# An antibody Fv against gamma-glutamylcyclotransferase

The target is gamma-glutamylcyclotransferase from Alteromonadales: MSSQPEHLFVYGTLRAGYPNQHILDSIGGNRQSASLCGDLIESGWGAALGCPGLVLNPEGTVIQGEVFSSLNLHKHWDELDAFEGNEYQRVAAEVALHNGKVQLAWVYVVKLTK

The starting design is an antibody Fv: VH: QVQLQESGPGLVKPSETLSLTCTVSGFSVKGASLHWVRQAPGKGLEWLGVILHDGHTSYNTPFTSRLTISVDTSKNQFSLKLSSVTAADTAVYYCARSSEGGLVHWGQGTLVTVSS VL: EIVLTQSPDFQSVTPKEKVTITCRASQSVDIFLHWYQQKPDQSPKLLIKHASTLQSGIPSRFSGSGSGTDFTLTINSLEAEDAATYYCQQADDTPWTFGQGTKLEIK

Predicted structure:
């Protein structure tokens, strides 16, 4: 099926050491430290867990996170979309990997209200 | 209101360095994804590379040894240097900004001719 | 490197006709395939992002479809101002690459 890994930037509960780490661990893949620019806002279901939602914004702050890379993501996008729910949408962003490379990765951002 | 504008010499001698600056208004180069793309006369578009907010770069393979993209946040500019040019580097050079992998804003382009 | 092959290279078309341009990728690019229009002596303009998302200010006669390796740009009722060269571009993997272009002329 797919011969290329896909990439997900995670900044909240899916990160290693966070409450939902197990979801990505069960998919199987690799994690690398990464960053992008945006605003963390007190919106989205993760806010109650201390994991605010993201809005991409080049004039925002540097948001630390990690890129999860996996050959298995294509099998699990529907599951991940359902896990994040209607408050989030999955968009692509250019992220900076700490190893000096630029990576296009999917990221779940909160939908803007109203 | 978003504008990108390329500037620099239109004529460069072979073996020298092509140097261009993109001046940006309407958004900050800090935190933006910034690209250079070129187009040889009568040919298609060729992606050269990108620089992100923290200086990370990715260059097209033929250019990894010759190309440098850098940003100057104080002037809201970013630049291209391409060393050791030949006639094959004659092209219109565009600066551009991407969002979600698409090149959403482009400069008007500047022709650079490599000739002795 | 991901190679994008457009078809046709050139097409002479009559106004009001439906025009279809294809882009085939040498490997899956998911939906990270974009379409640009470039008129003579102008910069490219982004028409469609992520295979099918029409950009603000682009006429609704333009549409895109596809995922994986096969993508299509459609102009449902061609207008004279649509005479231009069209490019697909993938952003799934660096280096980002463009198709070779499809030139449309008005007959």
């Amino acid at each position: 099926m797919s011969s290329q890994p896909e990439h997900l930037f995670v900044y909240g509960t899916l990160r290693a050491g966070y409450p939902n780490q197990h979801i990505l661990d069960s998919i199987g893949g690799n994690r690398q430290s990464a960053s992008l620019c945006g605003d963390l806002i007190e919106s989205g279901w993760g806010a109650a867990l201390g994991c605010p939602g993201l809005v991409l914004n080049p004039e925002g702050t540097v948001i630390q996170g990690e890129v999860f890379s996996s050959l298995n993501l294509h099998k699990h996008w529907d599951e991940l979309d359902a896990f994040e729910g209607n408050e989030y949408q999955r968009v692509a962003a250019e992220v900076a990997l700490h190893n000096g490379k630029v990576q296009l990765a999917w990221v779940y951002v909160v939908k803007l209200t109203k | 209101q978003v504008q990108l504008q390329e500037s620099g010499p239109g004529l460069v001698k072979p073996s020298e360095t092509l140097s261009l600056t993109c001046t940006v208004s309407g958004f900050s180069v800090k935190g933006a994804s910034l690209h250079w793309v070129r187009q040889a006369p009568g040919k298609g578009l060729e992606w050269l590379g990108v620089i992100l907010h923290d200086g990370h770069t990715s260059y097209n393979t033929p250019f990894t040894s010759r190309l440098t993209i850098s940003v100057d946040t104080s002037k809201n500019q970013f630049s291209l240097k391409l060393s050791s040019v030949t006639a094959a580097d004659t092209a219109v050079y565009y600066c551009a900004r991407s969002s979600e992998g698409g090149l959403v804003h482009w400069g008007q382009g500047t022709l650079v001719t490599v000739s002795s | 490197e991901i190679v994008l092959t457009q078809s046709p290279d050139f097409q002479s078309v009559t106004p009001k006709e439906k025009v279809t341009i294809t882009c085939r990728a040498s490997q899956s690019v998911d939906i990270f395939l974009h379409w640009y229009q470039q008129k003579p002596d102008q910069s490219p303009k982004l028409l469609i992002k992520h295979a099918s998302t029409l950009q603000s200010g682009i006429p609704s006669r333009f549409s895109g479809s596809g995922s994986g390796t096969d993508f299509t740009l459609t102009i449902n009722s061609l207008e004279a101002e649509d005479a231009a060269t069209y490019y697909c571009q993938q952003a799934d993997d660096t280096p980002w690459t463009f198709g070779q272009g499809t030139k449309l002329e008005i007959k």

Binder residues are marked HC (heavy chain) or LC (light chain), and numbering is sequential along each chain. The site consists mostly of target strands, notably the stretch from Ala92 to Trp106 and a shorter one from Ser35 to Cys37, with loops at the rim.

At the start, target Glu94 takes hydrogen bonds from HC Ser33, HC Ser98 and the backbone of HC Gly101, and lies against LC Trp96. CDR-H2 covers target Ser35 to Cys37, Ala96, Gly100 and Val102, while CDR-L1 meets target Leu104 and Trp106.

Each step mutates the parent, meaning the best design so far. All structures and outcomes come from a model that predicts and scores the interface, and none is confirmed by experiment.

## CDR-H1, CDR-L1 and CDR-H2

Step 1 combines HC Ala32 to Met in CDR-H1 with LC Phe32 to Tyr in CDR-L1, and the modelled interface deteriorates. In the parent, the alanine only grazes target Pro58, while the phenylalanine rests on target Leu104 and Trp106. The variant cannot be placed reliably, so its contacts are unknown. A hydroxyl may be unwelcome on that hydrophobic patch, or methionine may be too long, but the effects cannot be separated. The starting design remains the parent.

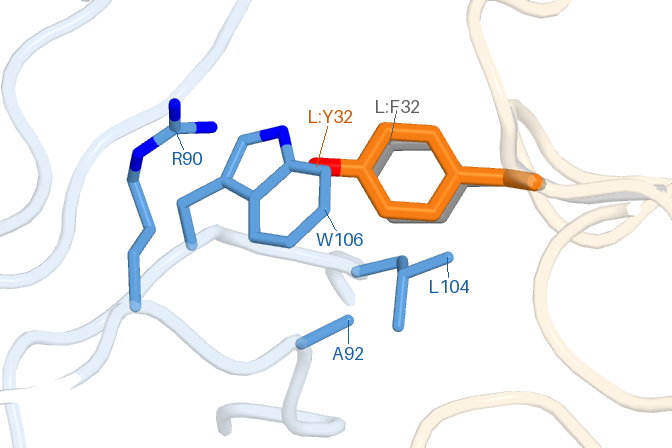
LC Phe32 to Tyr is overlaid on the parent's pose, with the old side chain gray, the new one orange, and target Arg90, Ala92, Leu104 and Trp106 blue. Here and below, any dashes link polar atoms that lie close in one sampled model; the text counts only contacts that most of the models share.

Step 2 changes HC His56 to Phe in CDR-H2. The predicted effect is strongly positive. Histidine contacts only target Gly100, whereas phenylalanine spreads across Ala96, Gly100, Lys101 and Val102. The larger, nonpolar ring probably makes a better match for this surface of aliphatic carbon and exposed backbone. Elsewhere, HC His53 reaches target Val62 and the backbone of HC Glu100 bonds to target Glu94, although LC Gln27 loses its hydrogen bond to target Gln4. This variant becomes the parent.

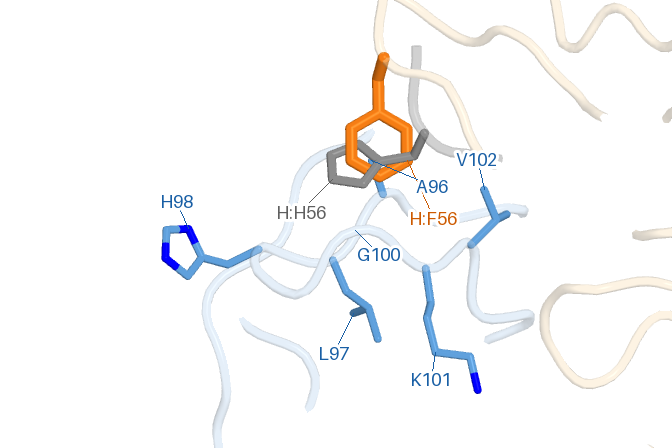
HC His56 to Phe is shown with target Ala96, Leu97, His98, Gly100, Lys101 and Val102.

## CDR-H3 and CDR-L3

Step 3 pairs HC Gly102 to Ala in CDR-H3 with LC Ala91 to Gly in CDR-L3, and the result is superior by the score. HC position 102 goes from no consistent contact to a marginal one with target Glu94, and LC position 91 skims target Leu104 both before and after. A hydrogen bond also appears between LC Asp92 and target Gln103. Since the mutated residues have so little contact, the benefit may come indirectly through loop shape, and neither can be credited alone. Both mutations are carried forward.

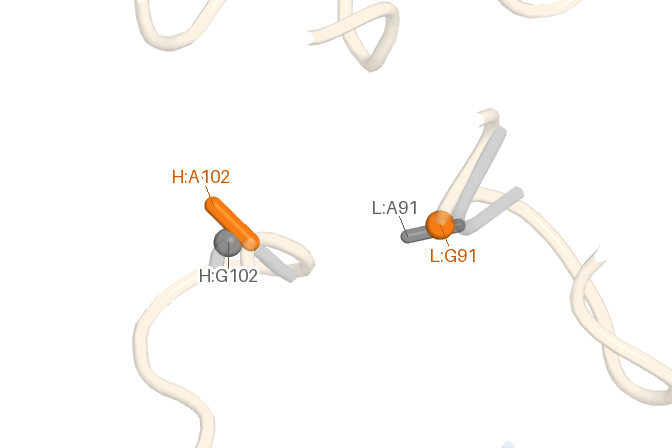
LC Ala91 to Gly and HC Gly102 to Ala are shown, with no target residue near enough to draw.

In step 4, HC Ser98 to Leu accompanies LC Gly91 to Leu. The modelled interface deteriorates sharply. The parent's serine bonds to target Glu94 and its glycine just reaches target Leu104, but the variant has no dependable pose. Leucine cannot replace a hydroxyl's hydrogen bond, and the added bulk could crowd either loop. Either mutation may be responsible, and both are dropped.

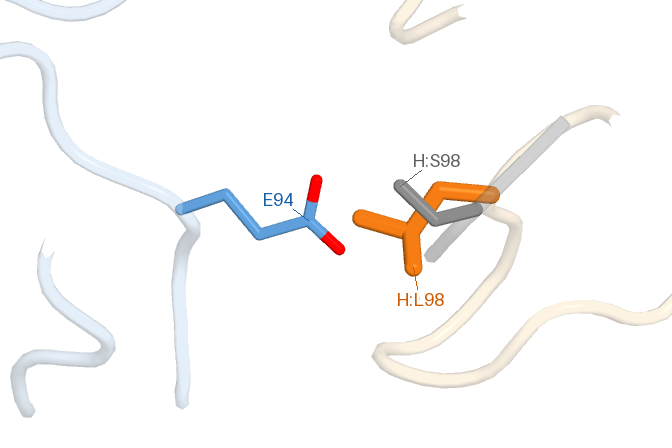
HC Ser98 to Leu is overlaid on the parent's pose beside target Glu94.

## CDR-H1 at the rim

Step 5 introduces HC Lys30 to Asn and HC Gly31 to Leu, giving a design expected to be a much weaker binder. The original contacts are faint: the lysine brushes target Pro58 and Glu59, and the glycine brushes target Cys37 and Pro58. The variant's placement is uncertain, and such light contacts do little to explain so large a loss. The parent is unchanged.

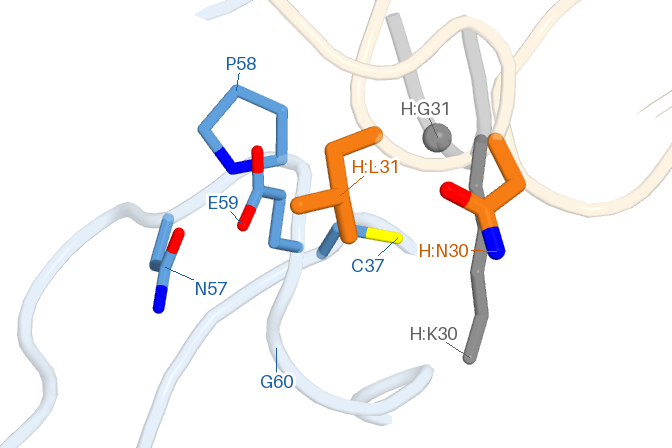
HC Lys30 to Asn and HC Gly31 to Leu are overlaid on the parent's pose near target Cys37, Pro58 and Glu59.

Step 6 makes HC Gly31 to Leu alone, and the predicted effect is strongly negative. Leucine turns the glancing contact with target Cys37 into real packing, but HC Leu52 comes away from target Ala96. This mutation is therefore enough to do the damage without a change at HC position 30. Perhaps the side chain displaces the heavy chain, or the loop needs glycine's backbone freedom. The glycine stays.

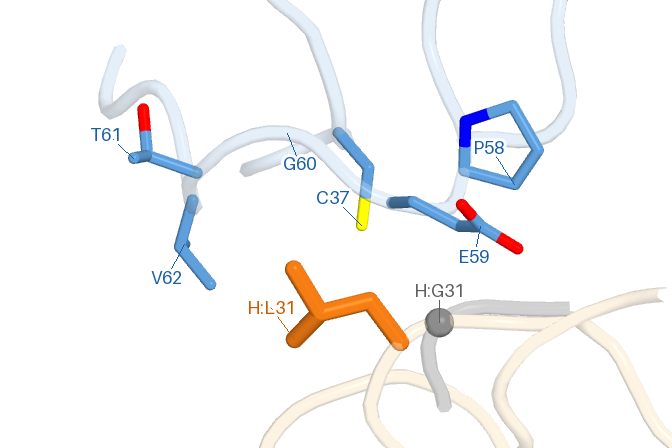
HC Gly31 to Leu is shown with target Cys37 and the stretch from Pro58 to Val62.

## Around target Glu94 and Val102

Step 7 joins HC Ser58 to Phe in CDR-H2 with HC Ser98 to His in CDR-H3. The variant is far inferior by the score and is discarded. In the parent, HC Ser58 sits at the edge of target Gly100, Lys101 and Val102, and HC Ser98 bonds to target Glu94. No trustworthy pose emerges with the rings in place. Steps 4 and 7 both fit a need for a small residue at HC position 98, but each includes a second mutation, so neither establishes it.

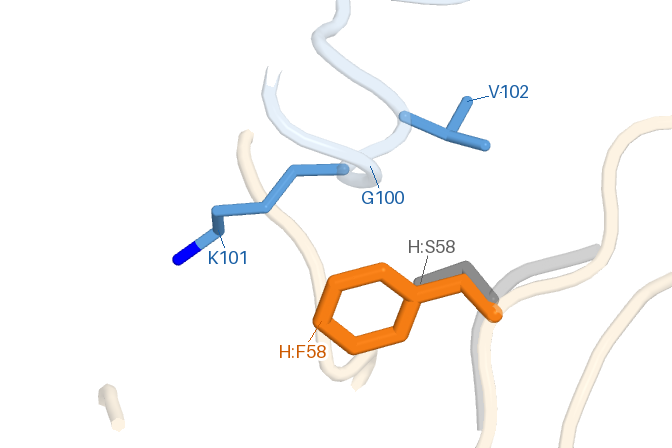
HC Ser58 to Phe is overlaid on the parent's pose beside target Gly100, Lys101 and Val102.

With step 8, LC Thr94 to Leu in CDR-L3, the modelled interface deteriorates greatly. The threonine's backbone bonds to target Lys101 and to the backbone of Val102. Its side chain also lies against that valine and bonds to its backbone. Leucine lacks the hydroxyl and the beta branching that favors an extended chain, so it plausibly disrupts this strand-like pairing, though the variant's pose is too uncertain to tell. Threonine is retained.

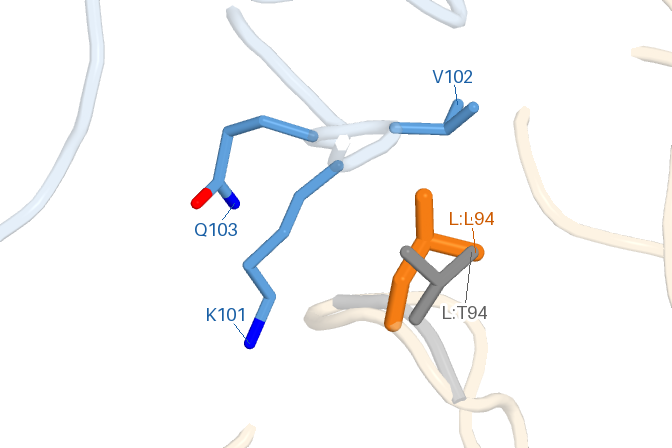
LC Thr94 to Leu is overlaid on the parent's pose next to target Lys101, Val102 and Gln103.

Step 9 takes HC Ser33 to Tyr in CDR-H1, with a large negative predicted effect. Serine hydrogen-bonds to target Glu94, whereas the tyrosine variant finds no convincing placement. Both residues carry a hydroxyl, but tyrosine holds it much farther from the backbone, probably too far for the same bond, and needs room for its ring. The parent keeps serine.

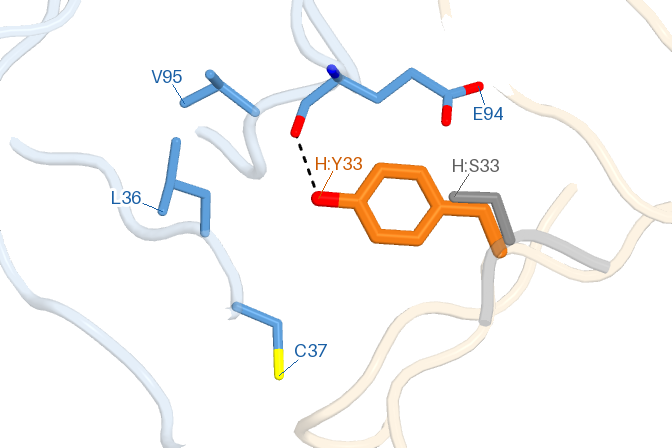
HC Ser33 to Tyr is shown with target Leu36, Cys37, Glu94 and Val95.

Step 10 changes LC Trp96 to Arg in CDR-L3, and the variant is expected to be a much weaker binder. Where tryptophan lies against target Glu94, arginine forms a salt bridge with it and also bonds to the backbone of target Val102. However, the backbones of HC Ser99, Glu100 and Gly101 all lose their hydrogen bonds to that glutamate. The new charge pair seems to come at the cost of CDR-H3's hold on the same residue. The mutation is not kept.

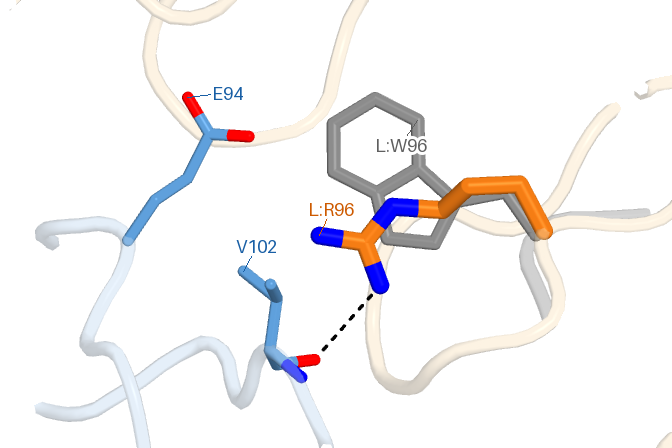
LC Trp96 to Arg is shown with target Glu94 and Val102.

Step 11, LC Trp96 to His, is far inferior by the score. The smaller ring makes no lasting contact with the target. HC Leu52 also loses its packing against target Ala96, HC His53 its packing against target Ser35, and HC Ser99 its backbone bond to target Glu94. Both replacements thus disturb heavy-chain contacts, suggesting that the broad indole ring supports the arrangement around the glutamate. Tryptophan stays.

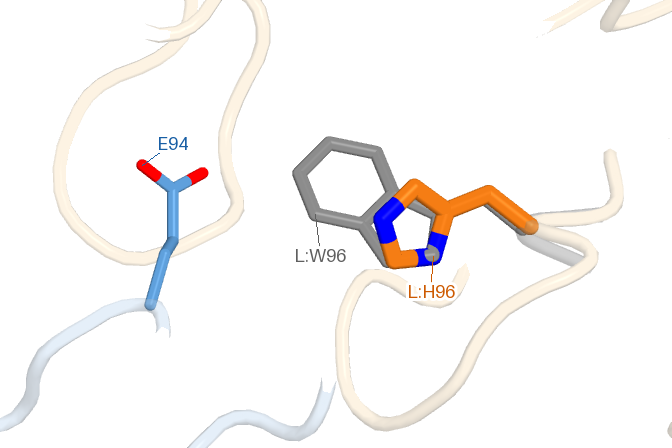
LC Trp96 to His is shown beside target Glu94.

## The light chain along target Lys101 to Trp106

Step 12 mutates LC Ile31 to Tyr in CDR-L1, and the predicted effect is negative. Isoleucine leans on target Trp106, while tyrosine holds no stable contact. An aromatic residue near a tryptophan does not necessarily stack on it, and the compact aliphatic side chain apparently fits better here. Isoleucine remains.

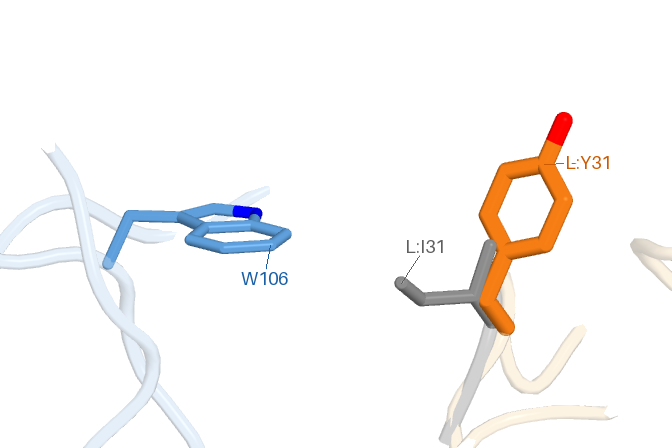
LC Ile31 to Tyr is shown beside target Trp106.

In step 13, LC Thr94 to Arg, the modelled interface deteriorates severely. The parent's threonine engages target Lys101 and Val102, but the arginine variant cannot be positioned with confidence and is set aside. A hydrophobic and a charged replacement have now fared alike, which suggests that threonine's short, branched shape or its hydroxyl is what matters.

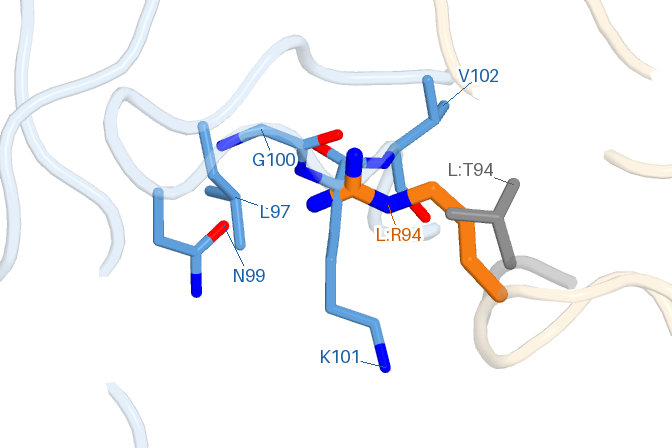
LC Thr94 to Arg is overlaid on the parent's pose near target Leu97 and Asn99 to Val102.

Step 14 changes LC Phe32 to Leu in CDR-L1. This design is expected to be a far weaker binder. Phenylalanine spans target Ala92, Leu104 and Trp106, whereas leucine reaches only Leu104. A new backbone bond between HC Gly31 and target Pro58 does not compensate. Hydrophobicity alone appears insufficient, as the patch seems to need the ring's breadth. Phenylalanine is kept.

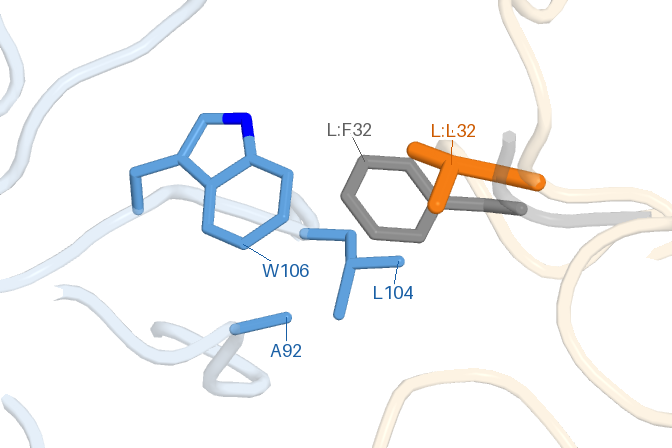
LC Phe32 to Leu is shown with target Ala92, Leu104 and Trp106.

## CDR-H2 and CDR-L3

Step 15 makes HC His53 to Thr in CDR-H2, and the predicted effect is strongly negative. Histidine hydrogen-bonds to target Ser35 and lies across Ser35, Leu36, Cys37 and Val62. Threonine keeps only the Cys37 contact. HC Asp54 picks up target Val62, but HC Phe56 loses contact with target Leu97 and HC Ser99 loses its backbone bond to target Glu94. Threonine is probably too short to supply the imidazole's combination of polarity and flat surface, and histidine stays.

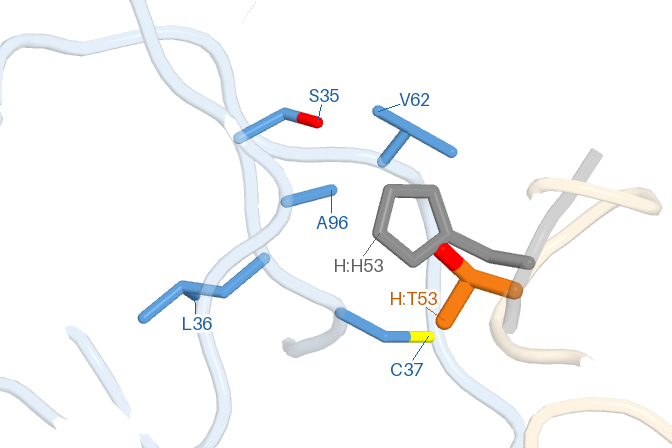
HC His53 to Thr is shown with target Ser35, Leu36, Cys37, Val62 and Ala96.

Step 16 changes LC Asp93 to Ile in CDR-L3, and the modelled interface improves. Aspartate forms a salt bridge with target Lys101, while isoleucine packs against the same residue. LC Gln27 loses contact with target Gln4, and LC Thr94 loses its backbone bond to the lysine. One reading is that an exposed salt bridge earns little in competition with water, whereas lysine's long hydrocarbon stem offers useful nonpolar surface. The mutation is adopted.

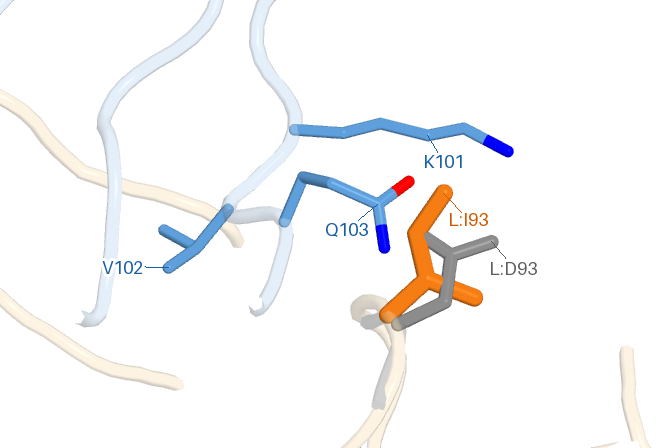
LC Asp93 to Ile is shown with target Lys101, Val102 and Gln103.

## The whole interface

The best design carries HC His56 to Phe, HC Gly102 to Ala, LC Ala91 to Gly and LC Asp93 to Ile. It is far superior to the start by the score, and its interface is predicted with confidence.

Its sequence is: VH: QVQLQESGPGLVKPSETLSLTCTVSGFSVKGASLHWVRQAPGKGLEWLGVILHDGFTSYNTPFTSRLTISVDTSKNQFSLKLSSVTAADTAVYYCARSSEGALVHWGQGTLVTVSS VL: EIVLTQSPDFQSVTPKEKVTITCRASQSVDIFLHWYQQKPDQSPKLLIKHASTLQSGIPSRFSGSGSGTDFTLTINSLEAEDAATYYCQQGDITPWTFGQGTKLEIK

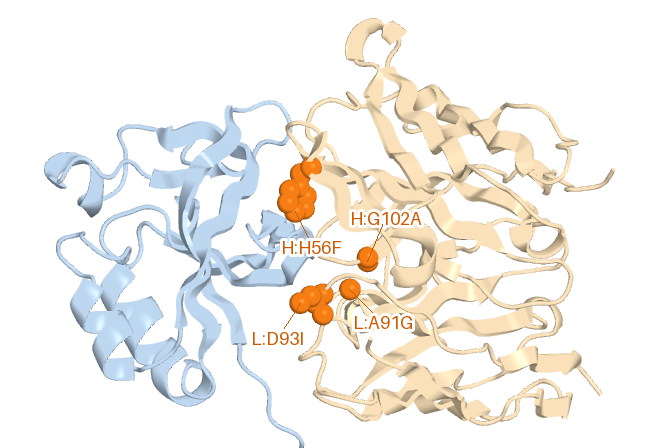
The whole complex is shown with the target pale blue, the binder pale orange, and side chains that differ from the start as orange spheres.

The predictions favor a binder that surrounds target Glu94 with neutral hydrogen-bond donors: the small hydroxyl side chains of HC Ser33 and Ser98, and the backbone from HC Ser99 to Gly101, with the large ring of LC Trp96 alongside. Along target Val102 to Leu104, they favor backbone pairing with CDR-L3, supported by the side chains of LC Thr94 and Asp92.

Around this core, the preferred side chains are those that cover the target's strands well. Phenylalanine suits HC position 56, over target Ala96 and Val102, and LC position 32, over target Ala92, Leu104 and Trp106. Histidine at HC position 53 both bonds and packs near target Ser35. Isoleucine suits LC position 31 against target Trp106 and LC position 93 against target Lys101. The small residues HC Ala102 and LC Gly91 are favored as a pair.

The predictions argue against bulk at HC positions 31 and 33, longer side chains at LC position 94, tyrosine at LC position 31, and giving up the rings of HC His53, LC Phe32 or LC Trp96. Enlarging HC positions 58 and 98 or LC position 91 is also suspect, though that evidence comes only from paired mutations. A new contact, even a salt bridge, is not expected to strengthen binding if it costs the hydrogen-bond network around target Glu94.